User: Which surface does this nanobody cover on the NTP pyrophosphohydrolase MazG-like domain-containing protein from Archaeoglobi?

Target sequence: MELKDFQKIFREKYYETDSRSGPLFLLAVLFEEVGELAEAVRKNQNVEEELADVLFMVISIANLYDVDLERKLIEKYVRGDPSPRWDLPDL

Starting nanobody: DVQLQESGGGLVQAGGSLRLSCAASGSFLNFVQVGWWRQAPGKEREFVARISNSGNILLADSVKGRFTISIDSAENTLALQMNRLKPEDTAVYYCFAMNLENYWGQGTQVTVSS

Predicted structure:
Amino acid sequence: MELKDFQKIFREKYYETDSRSGPLFLLAVLFEEVGELAEAVRKNQNVEEELADVLFMVISIANLYDVDLERKLIEKYVRGDPSPRWDLPDL
Amino acid sequence: DVQLQESGGGLVQAGGSLRLSCAASGSFLNFVQVGWWRQAPGKEREFVARISNSGNILLADSVKGRFTISIDSAENTLALQMNRLKPEDTAVYYCFAMNLENYWGQGTQVTVSS
């Protein structure tokens, strides 16, 4: 199952509800899930579930913006490499 | 401040057609998505159709093959062509636009008689 397939499934299941809520609400939910992931990492508990929740929210937001995530990831991180532009120490 | 104004609603017999239009105070190109929702008496407002700012169209299953959504960029109008109308299509139809917030028109009544 490809990332594109997850986008399609989640669009079919959640697009109406997510559109009703709007992008600012989904962004707030994403921030909450990131906070839960941070706690999961600190406690070494439920990291698998919180990672899935964070990814799910990213995919839901991408569907609102009609973004092809797989294509963008390939362009930015597979074909390109943005890490030199992050100006990391001694890199 | 976004203003959306629908027109084209009315009474039509089953099997007939109607064309709804929506005018906006700003360019439809400034929105993440624009489209149409509808609300029948006693029901929640439901999704009908949208165009994303990438130009991709999404239609609810209940209207696929019967409804067409389009934007006229030159006139800055959003249209919903409704063909082969059924009594269950009877609802108030709302023009919808999304960016940071959701914007709704006042609604236009569509009534399909048997």
């Amino acid at each position: 199952m490809e990332l594109k397939d997850f986008q399609k499934i989640f669009r079919e299941k959640y697009y109406e509800t997510d559109s009703r809520s709007g992008p600012l609400f989904l962004l707030a939910v994403l921030f909450e899930e990131v906070g839960e992931l941070a706690e999961a990492v600190r406690k070494n508990q439920n990291v698998e579930e919180e990672l899935a929740d964070v990814l799910f929210m990213v995919i839901s937001i991408a569907n609102l913006y009609d973004v092809d995530l797989e294509r963008k990831l390939i362009e930015k991180y597979v074909r390109g490499d943005p890490s030199p532009r992050w100006d990391l120490p001694d890199l | 401040d976004v203003q959306l104004q629908e027109s084209g609603g009315g009474l039509v017999q089953a099997g007939g057609s109607l064309r709804l239009s929506c005018a906006a105070s700003g360019s439809f190109l400034n929105f993440v998505q624009v489209g149409w929702w509808r609300q029948a008496p006693g029901k929640e407002r439901e999704f009908v159709a949208r165009i994303s700012n990438s130009g991709n169209i999404l239609l609810a299953d209940s209207v696929k093959g019967r409804f067409t959504i389009s934007i006229d960029s030159a006139e800055n109008t959003l249209a919903l062509q409704m063909n082969r109308l059924k009594p269950e299509d009877t609802a108030v139809y709302y023009c919808f636009a999304m960016n940071l917030e959701n914007y709704w028109g006042q609604g236009t009544q569509v009534t399909v008689s048997s």

Expert: A mostly helical patch: the target's Tyr15, Glu16, Ser19, Arg20, Pro23 and Leu24, together with Tyr65 and the loop residue Asp66. The structures here are computer models, and every effect on binding is predicted from them rather than measured. Numbering is sequential along each chain, without an antibody scheme. Mutated residues always belong to the nanobody, and the partners they touch belong to the target.

User: What happens with Val32 to Ile, Arg50 to Tyr, Ser54 to Ile and Asn99 to Asp?

Expert: Val32 rests against Tyr65, and Arg50 hydrogen-bonds to Tyr15 near the like-charged Arg11. Ser54 grazes Tyr65 and Asp66, while Asn99 grazes Pro23. Predicted affinity falls steeply, and no reliable pose emerges. Losing Arg50's bond may contribute, but the four changes cannot be separated.

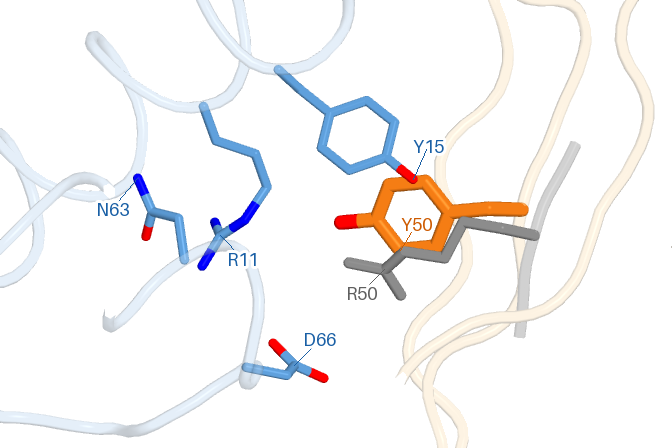
Arg50 to Tyr near Arg11, Tyr15 and Asp66, with the old side chain gray, the new one orange and target residues blue. In every panel, a dashed line is a polar contact in that particular model; the description keeps to bonds found in a majority of the models.

User: And Gln33 to Glu with Asn56 to Ser?

Expert: Gln33 hydrogen-bonds to Tyr15, and Asn56 to Asp66. This mutant is predicted to bind far worse, with its placement uncertain. Glutamate cannot donate a hydrogen bond as glutamine does, and serine may fall short of Asp66.

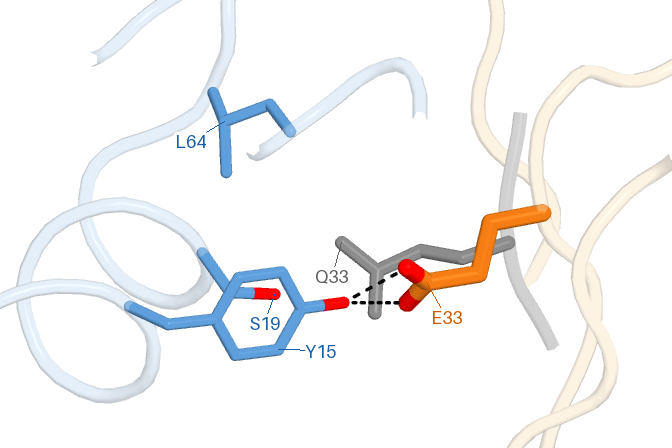
Gln33 to Glu beside Tyr15, Ser19 and Leu64.

User: How about Gln33 to Thr and Ser52 to Arg?

Expert: Gln33 lies against Tyr15, and Ser52 hydrogen-bonds to Asp66. The pair is predicted to be strongly deleterious, leaving no dependable pose. Arginine complements aspartate in charge but may be too large here.

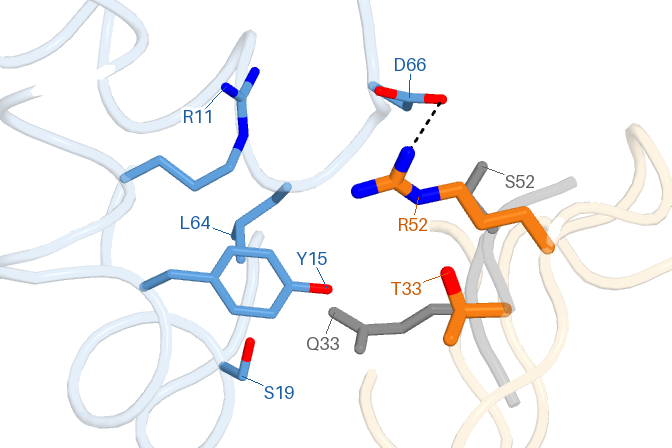
Ser52 to Arg and Gln33 to Thr, with Tyr15, Leu64 and Asp66.

User: What about Leu58 to Glu and Leu100 to Ser?

Expert: These leucines sit against Tyr15 and Leu24, respectively. The mutant is expected to be a much weaker binder, and the model cannot settle its position. Polar replacements plausibly weaken both hydrophobic contacts.

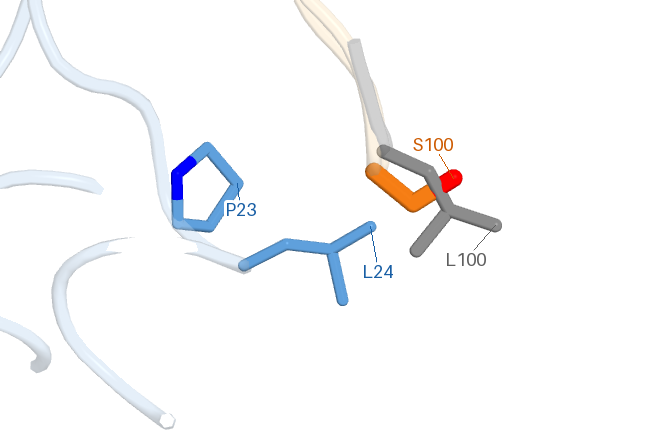
Leu100 to Ser near Pro23 and Leu24.

User: Ser52 to Leu and Ser54 to Thr?

Expert: Ser52 bonds to Asp66, which Ser54 only brushes. The mutations are predicted to destabilize the complex severely, and no convincing arrangement appears. Leucine has no hydroxyl to offer the carboxylate, a possible cause.

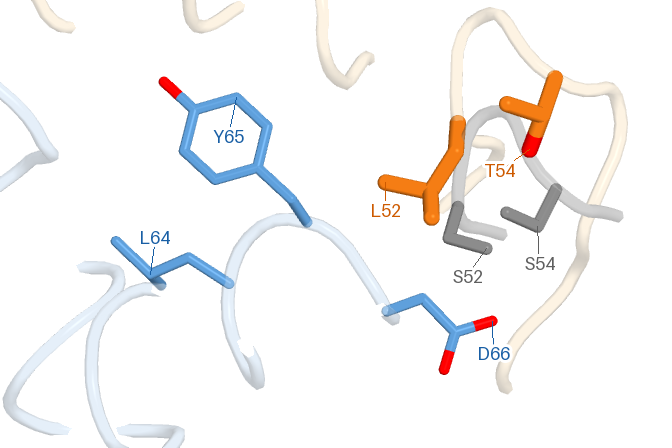
Ser52 to Leu and Ser54 to Thr beside Leu64, Tyr65 and Asp66.

User: Take Val34 to Thr, Ser52 to Thr, Asn53 to Asp and Asn56 to Ser.

Expert: Val34 has no stable partner, Asn53 skims Tyr65, and Ser52 and Asn56 both bond to Asp66. Predicted affinity falls sharply, with the pose unresolved. The new residues at 52 and 56 can still donate hydrogen bonds, so geometry may matter, as may the added negative charge.

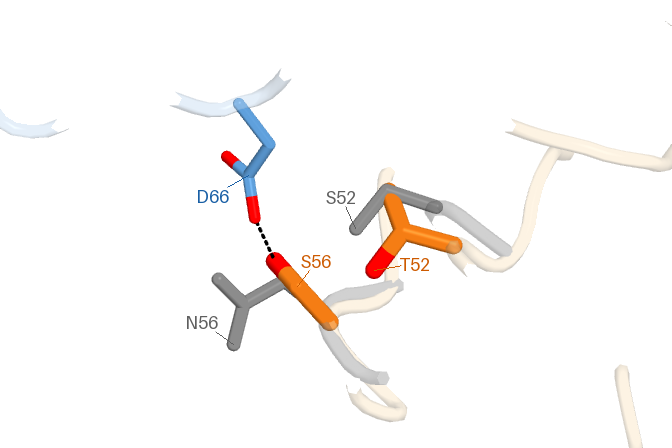
Asn56 to Ser and Ser52 to Thr around Asp66.

User: What do Asn56 to Asp and Leu58 to Asn do?

Expert: Asn56 bonds to Asp66, and Leu58 leans on Tyr15. Much worse binding is predicted, without a trustworthy pose. Aspartate could repel Asp66, while asparagine offers the tyrosine ring less hydrophobic surface.

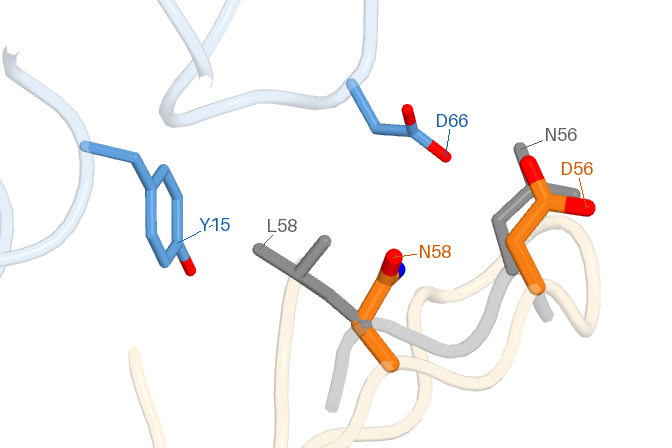
Asn56 to Asp and Leu58 to Asn, with Tyr15 and Asp66.

User: And Val32 to Ala with Ser54 to Arg?

Expert: Val32 contacts Tyr65, and Ser54 lightly touches Tyr65 and Asp66. Predicted affinity rises, and this becomes the working design. Ala32 still meets Tyr65, while Arg54 lies against Asp66 and hydrogen-bonds to its backbone. In the nanobody's CDR3, Met98 trades the target's Ser19 for Tyr65, and Asn99 gains a backbone hydrogen bond to Tyr65. A smaller residue at 32 may allow a closer fit while arginine adds reach, though neither is tested alone.

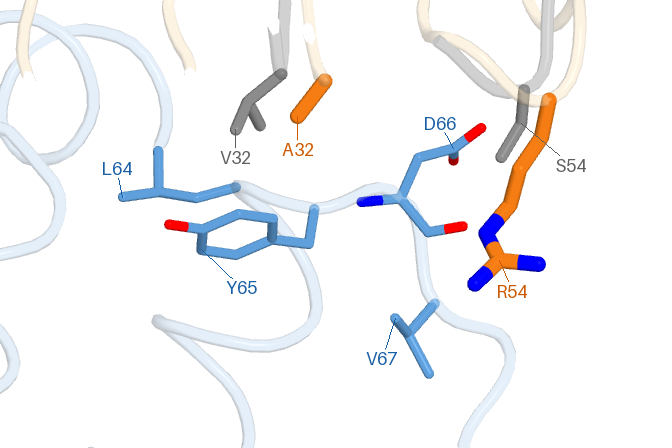
Ser54 to Arg and Val32 to Ala beside Leu64, Tyr65, Asp66 and Val67.

User: What does Ser52 to Arg do by itself?

Expert: It removes the serine that bonds to Asp66. This single mutation is predicted to be highly deleterious, and the complex has no reliable pose. Favorable charge apparently cannot compensate for bulk in a spot that fits serine.

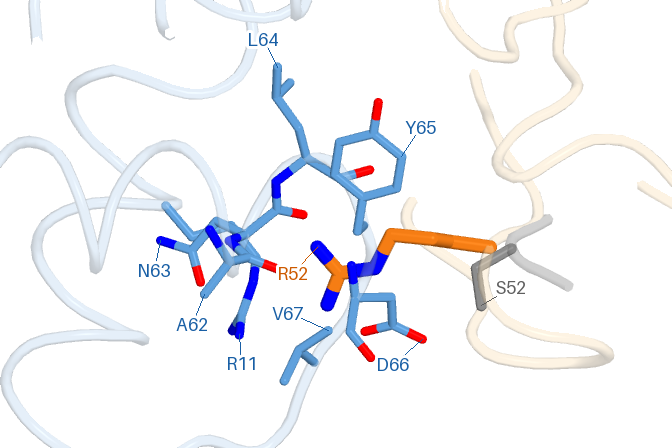
Ser52 to Arg, overlaid on the working design's pose, near Leu64, Tyr65 and Asp66.

User: Ala32 to Leu and Leu58 to Ile?

Expert: Ala32 touches Tyr65, and Leu58 now contacts both Arg11 and Tyr15. A far weaker binder is expected, its orientation undetermined. Both sites stay hydrophobic, which suggests a shape problem: extra bulk at 32, different branching at 58, or both.

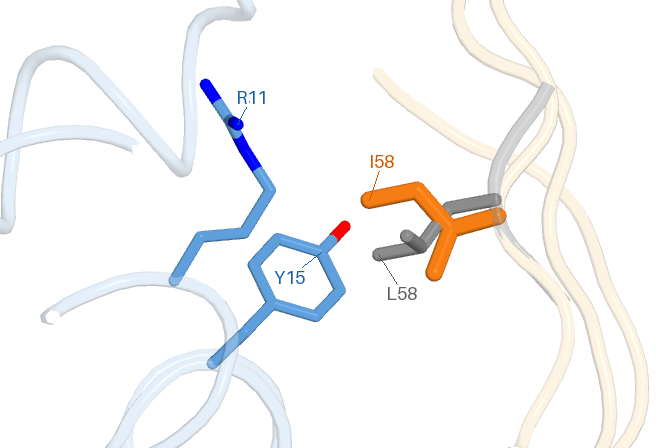
Leu58 to Ile beside Arg11 and Tyr15.

User: How does Gln33 to Asn fare?

Expert: In the working design, Gln33 contacts Tyr15 and hydrogen-bonds both to it and to the backbone of Leu64. The mutant is predicted to bind better and is carried forward. Asn33 keeps only the Leu64 bond, and the nanobody's Phe47 loses its backbone bond to Glu16. These losses do not explain the gain; perhaps the shorter amide reaches Leu64 with less strain.

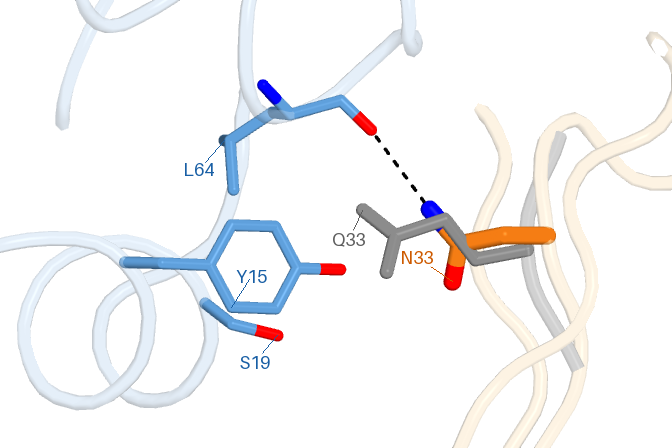
Gln33 to Asn with Tyr15, Ser19 and Leu64.

User: Consider Phe28 to Leu, Asn33 to Gln, Arg54 to Thr and Asn102 to Ser.

Expert: Phe28 has no lasting contact. The others bond to target backbone: Asn33 at Leu64, Arg54 at Asp66, and Asn102 at Ser19 and Arg20. Predicted affinity falls a long way. Gln33 regains Tyr15 and Thr54 bonds to Asp66, but Ser102 loses its partners, and the nanobody's Met98 and Asn99 let go of Tyr65. Those losses may add to the cost of reversing the change at 33.

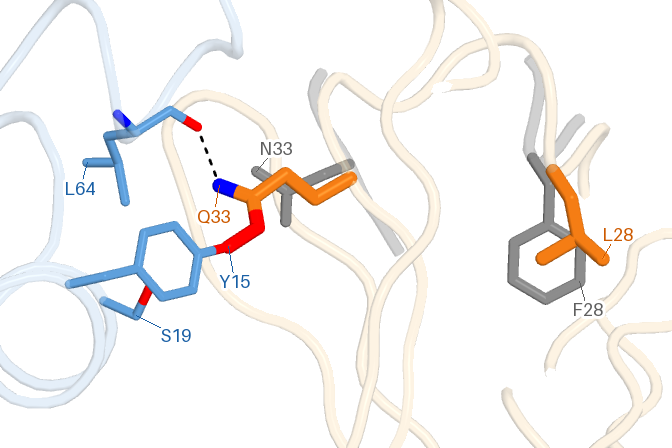
Asn33 to Gln and Phe28 to Leu, with Tyr15, Ser19 and Leu64.

User: And Asn99 to Asp alone?

Expert: Asn99 makes a backbone hydrogen bond with Tyr65. The mutation is predicted to be neutral, so the working design stands. Asp99 keeps that bond, which probably depends little on the side chain.

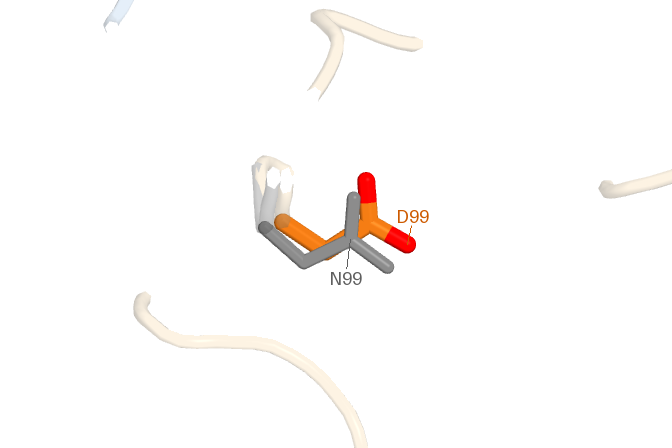
Asn99 to Asp, with no target residue close enough to be drawn.

User: Ser52 to Arg with Asn99 to Tyr?

Expert: Their hydrogen-bond partners are Asp66 and Tyr65, respectively. This combination is predicted to destabilize the complex greatly, and no credible pose forms. Arg52 alone has that effect, so little can be inferred about tyrosine.

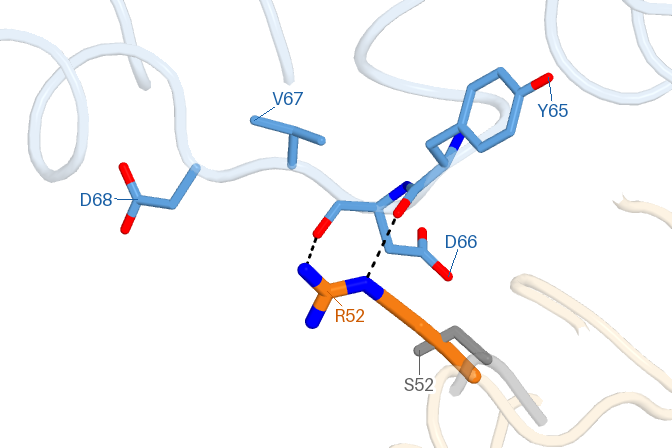
Ser52 to Arg near Tyr65, Asp66, Val67 and Asp68.

User: What of Phe96 to Ile, Asn99 to Leu, Leu100 to Ile and Glu101 to Leu?

Expert: In this CDR3 stretch, Phe96 grazes Ser19, Asn99 bonds to Tyr65, Leu100 brushes Pro23, Leu24 and Tyr65, and Glu101 rests on Leu24. The mutant is predicted to bind much worse. Leu99 keeps the backbone bond, and Ile100 and Leu101 both meet Leu24. However, Ile96 has no steady contact, and the nanobody's Asn102 loses its bond to Arg20, hinting at a shifted loop.

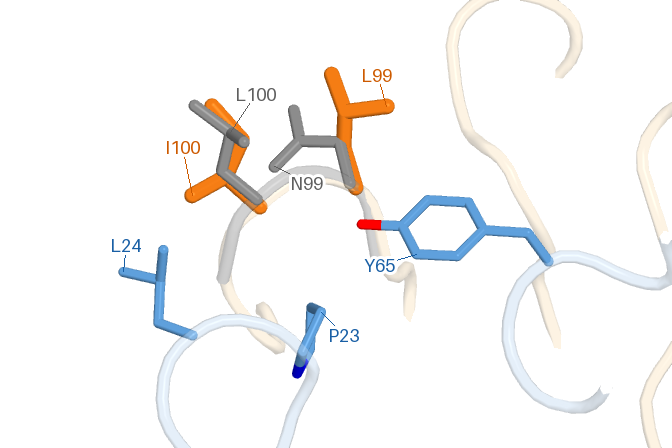
Leu100 to Ile and Asn99 to Leu beside Pro23, Leu24 and Tyr65.

User: Ser52 to Arg and Arg54 to Phe?

Expert: Both original residues hydrogen-bond to Asp66. Predicted affinity falls drastically, with no well-defined pose. Arg52 is probably enough to explain this, although phenylalanine also cannot supply Arg54's bond.

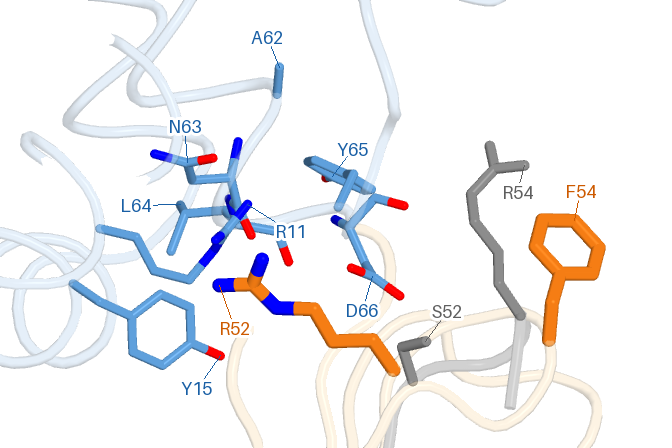
Ser52 to Arg and Arg54 to Phe, overlaid on the working design's pose, near Tyr15, Tyr65 and Asp66.

User: And Leu29 to Asp, Asn99 to Asp, Leu100 to Ala and Glu101 to Phe?

Expert: Leu29 has no steady partner, Asn99 bonds to Tyr65, Leu100 skims Pro23, Leu24 and Tyr65, and Glu101 touches Leu24. The set is predicted to be beneficial and becomes the working design. Asp29 makes no stable contact, and Asp99 only grazes Pro23 and Tyr65, while Ala100 and Phe101 both sit against Leu24. A small residue beside an aromatic ring may cover that leucine well, but the credit cannot be divided.

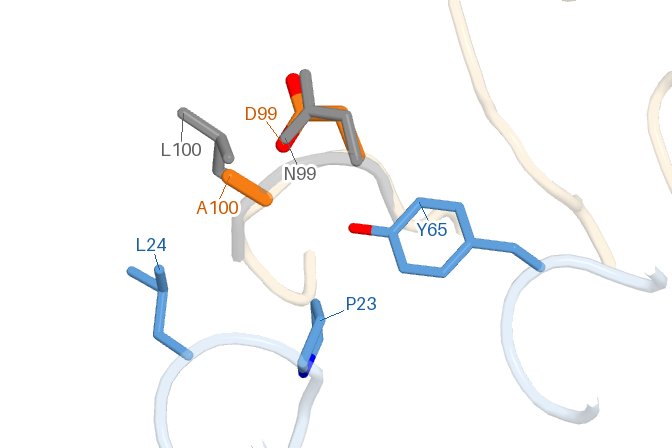
Leu100 to Ala and Asn99 to Asp near Pro23, Leu24 and Tyr65.

User: Which design is best overall?

Expert: That one, which is predicted to bind far better than the start and has a confidently modelled interface. It carries Asp29, Ala32, Asn33, Arg54, Asp99, Ala100 and Phe101.

Final nanobody: DVQLQESGGGLVQAGGSLRLSCAASGSFDNFANVGWWRQAPGKEREFVARISNRGNILLADSVKGRFTISIDSAENTLALQMNRLKPEDTAVYYCFAMDAFNYWGQGTQVTVSS

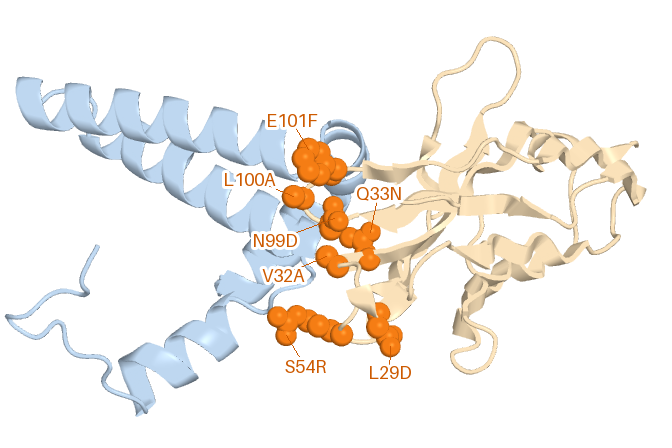
The final complex, with the target pale blue, the nanobody pale orange and side chains that differ from the start as orange spheres.

User: So what does this target want from a binder?

Expert: The predictions favor surrounding the target's Asp66 with hydrogen-bond donors from CDR2: a small Ser52, Asn56, Arg54 reaching its backbone, and Arg50, which forms a salt bridge with it and also bonds to Tyr15. In CDR1 they favor a small Ala32 against Tyr65 and the short amide of Asn33 at the Leu64 backbone.

Hydrophobic side chains do much of the rest. The nanobody's Trp37, Phe47 and Leu58 cover the helical surface from the target's Arg11 to Arg20. Its Met98 meets Pro23, Leu64 and Tyr65, and its Ala100 and Phe101 cover Leu24. Its Asn102 bonds to the backbone of Ser19 and Arg20, while position 99 accepts asparagine or aspartate.

The clearest thing to avoid is arginine at 52. Other substitutions at 50, 52, 56 and 58, and larger residues at 32, also look unfavorable, though that evidence comes only from combined mutations.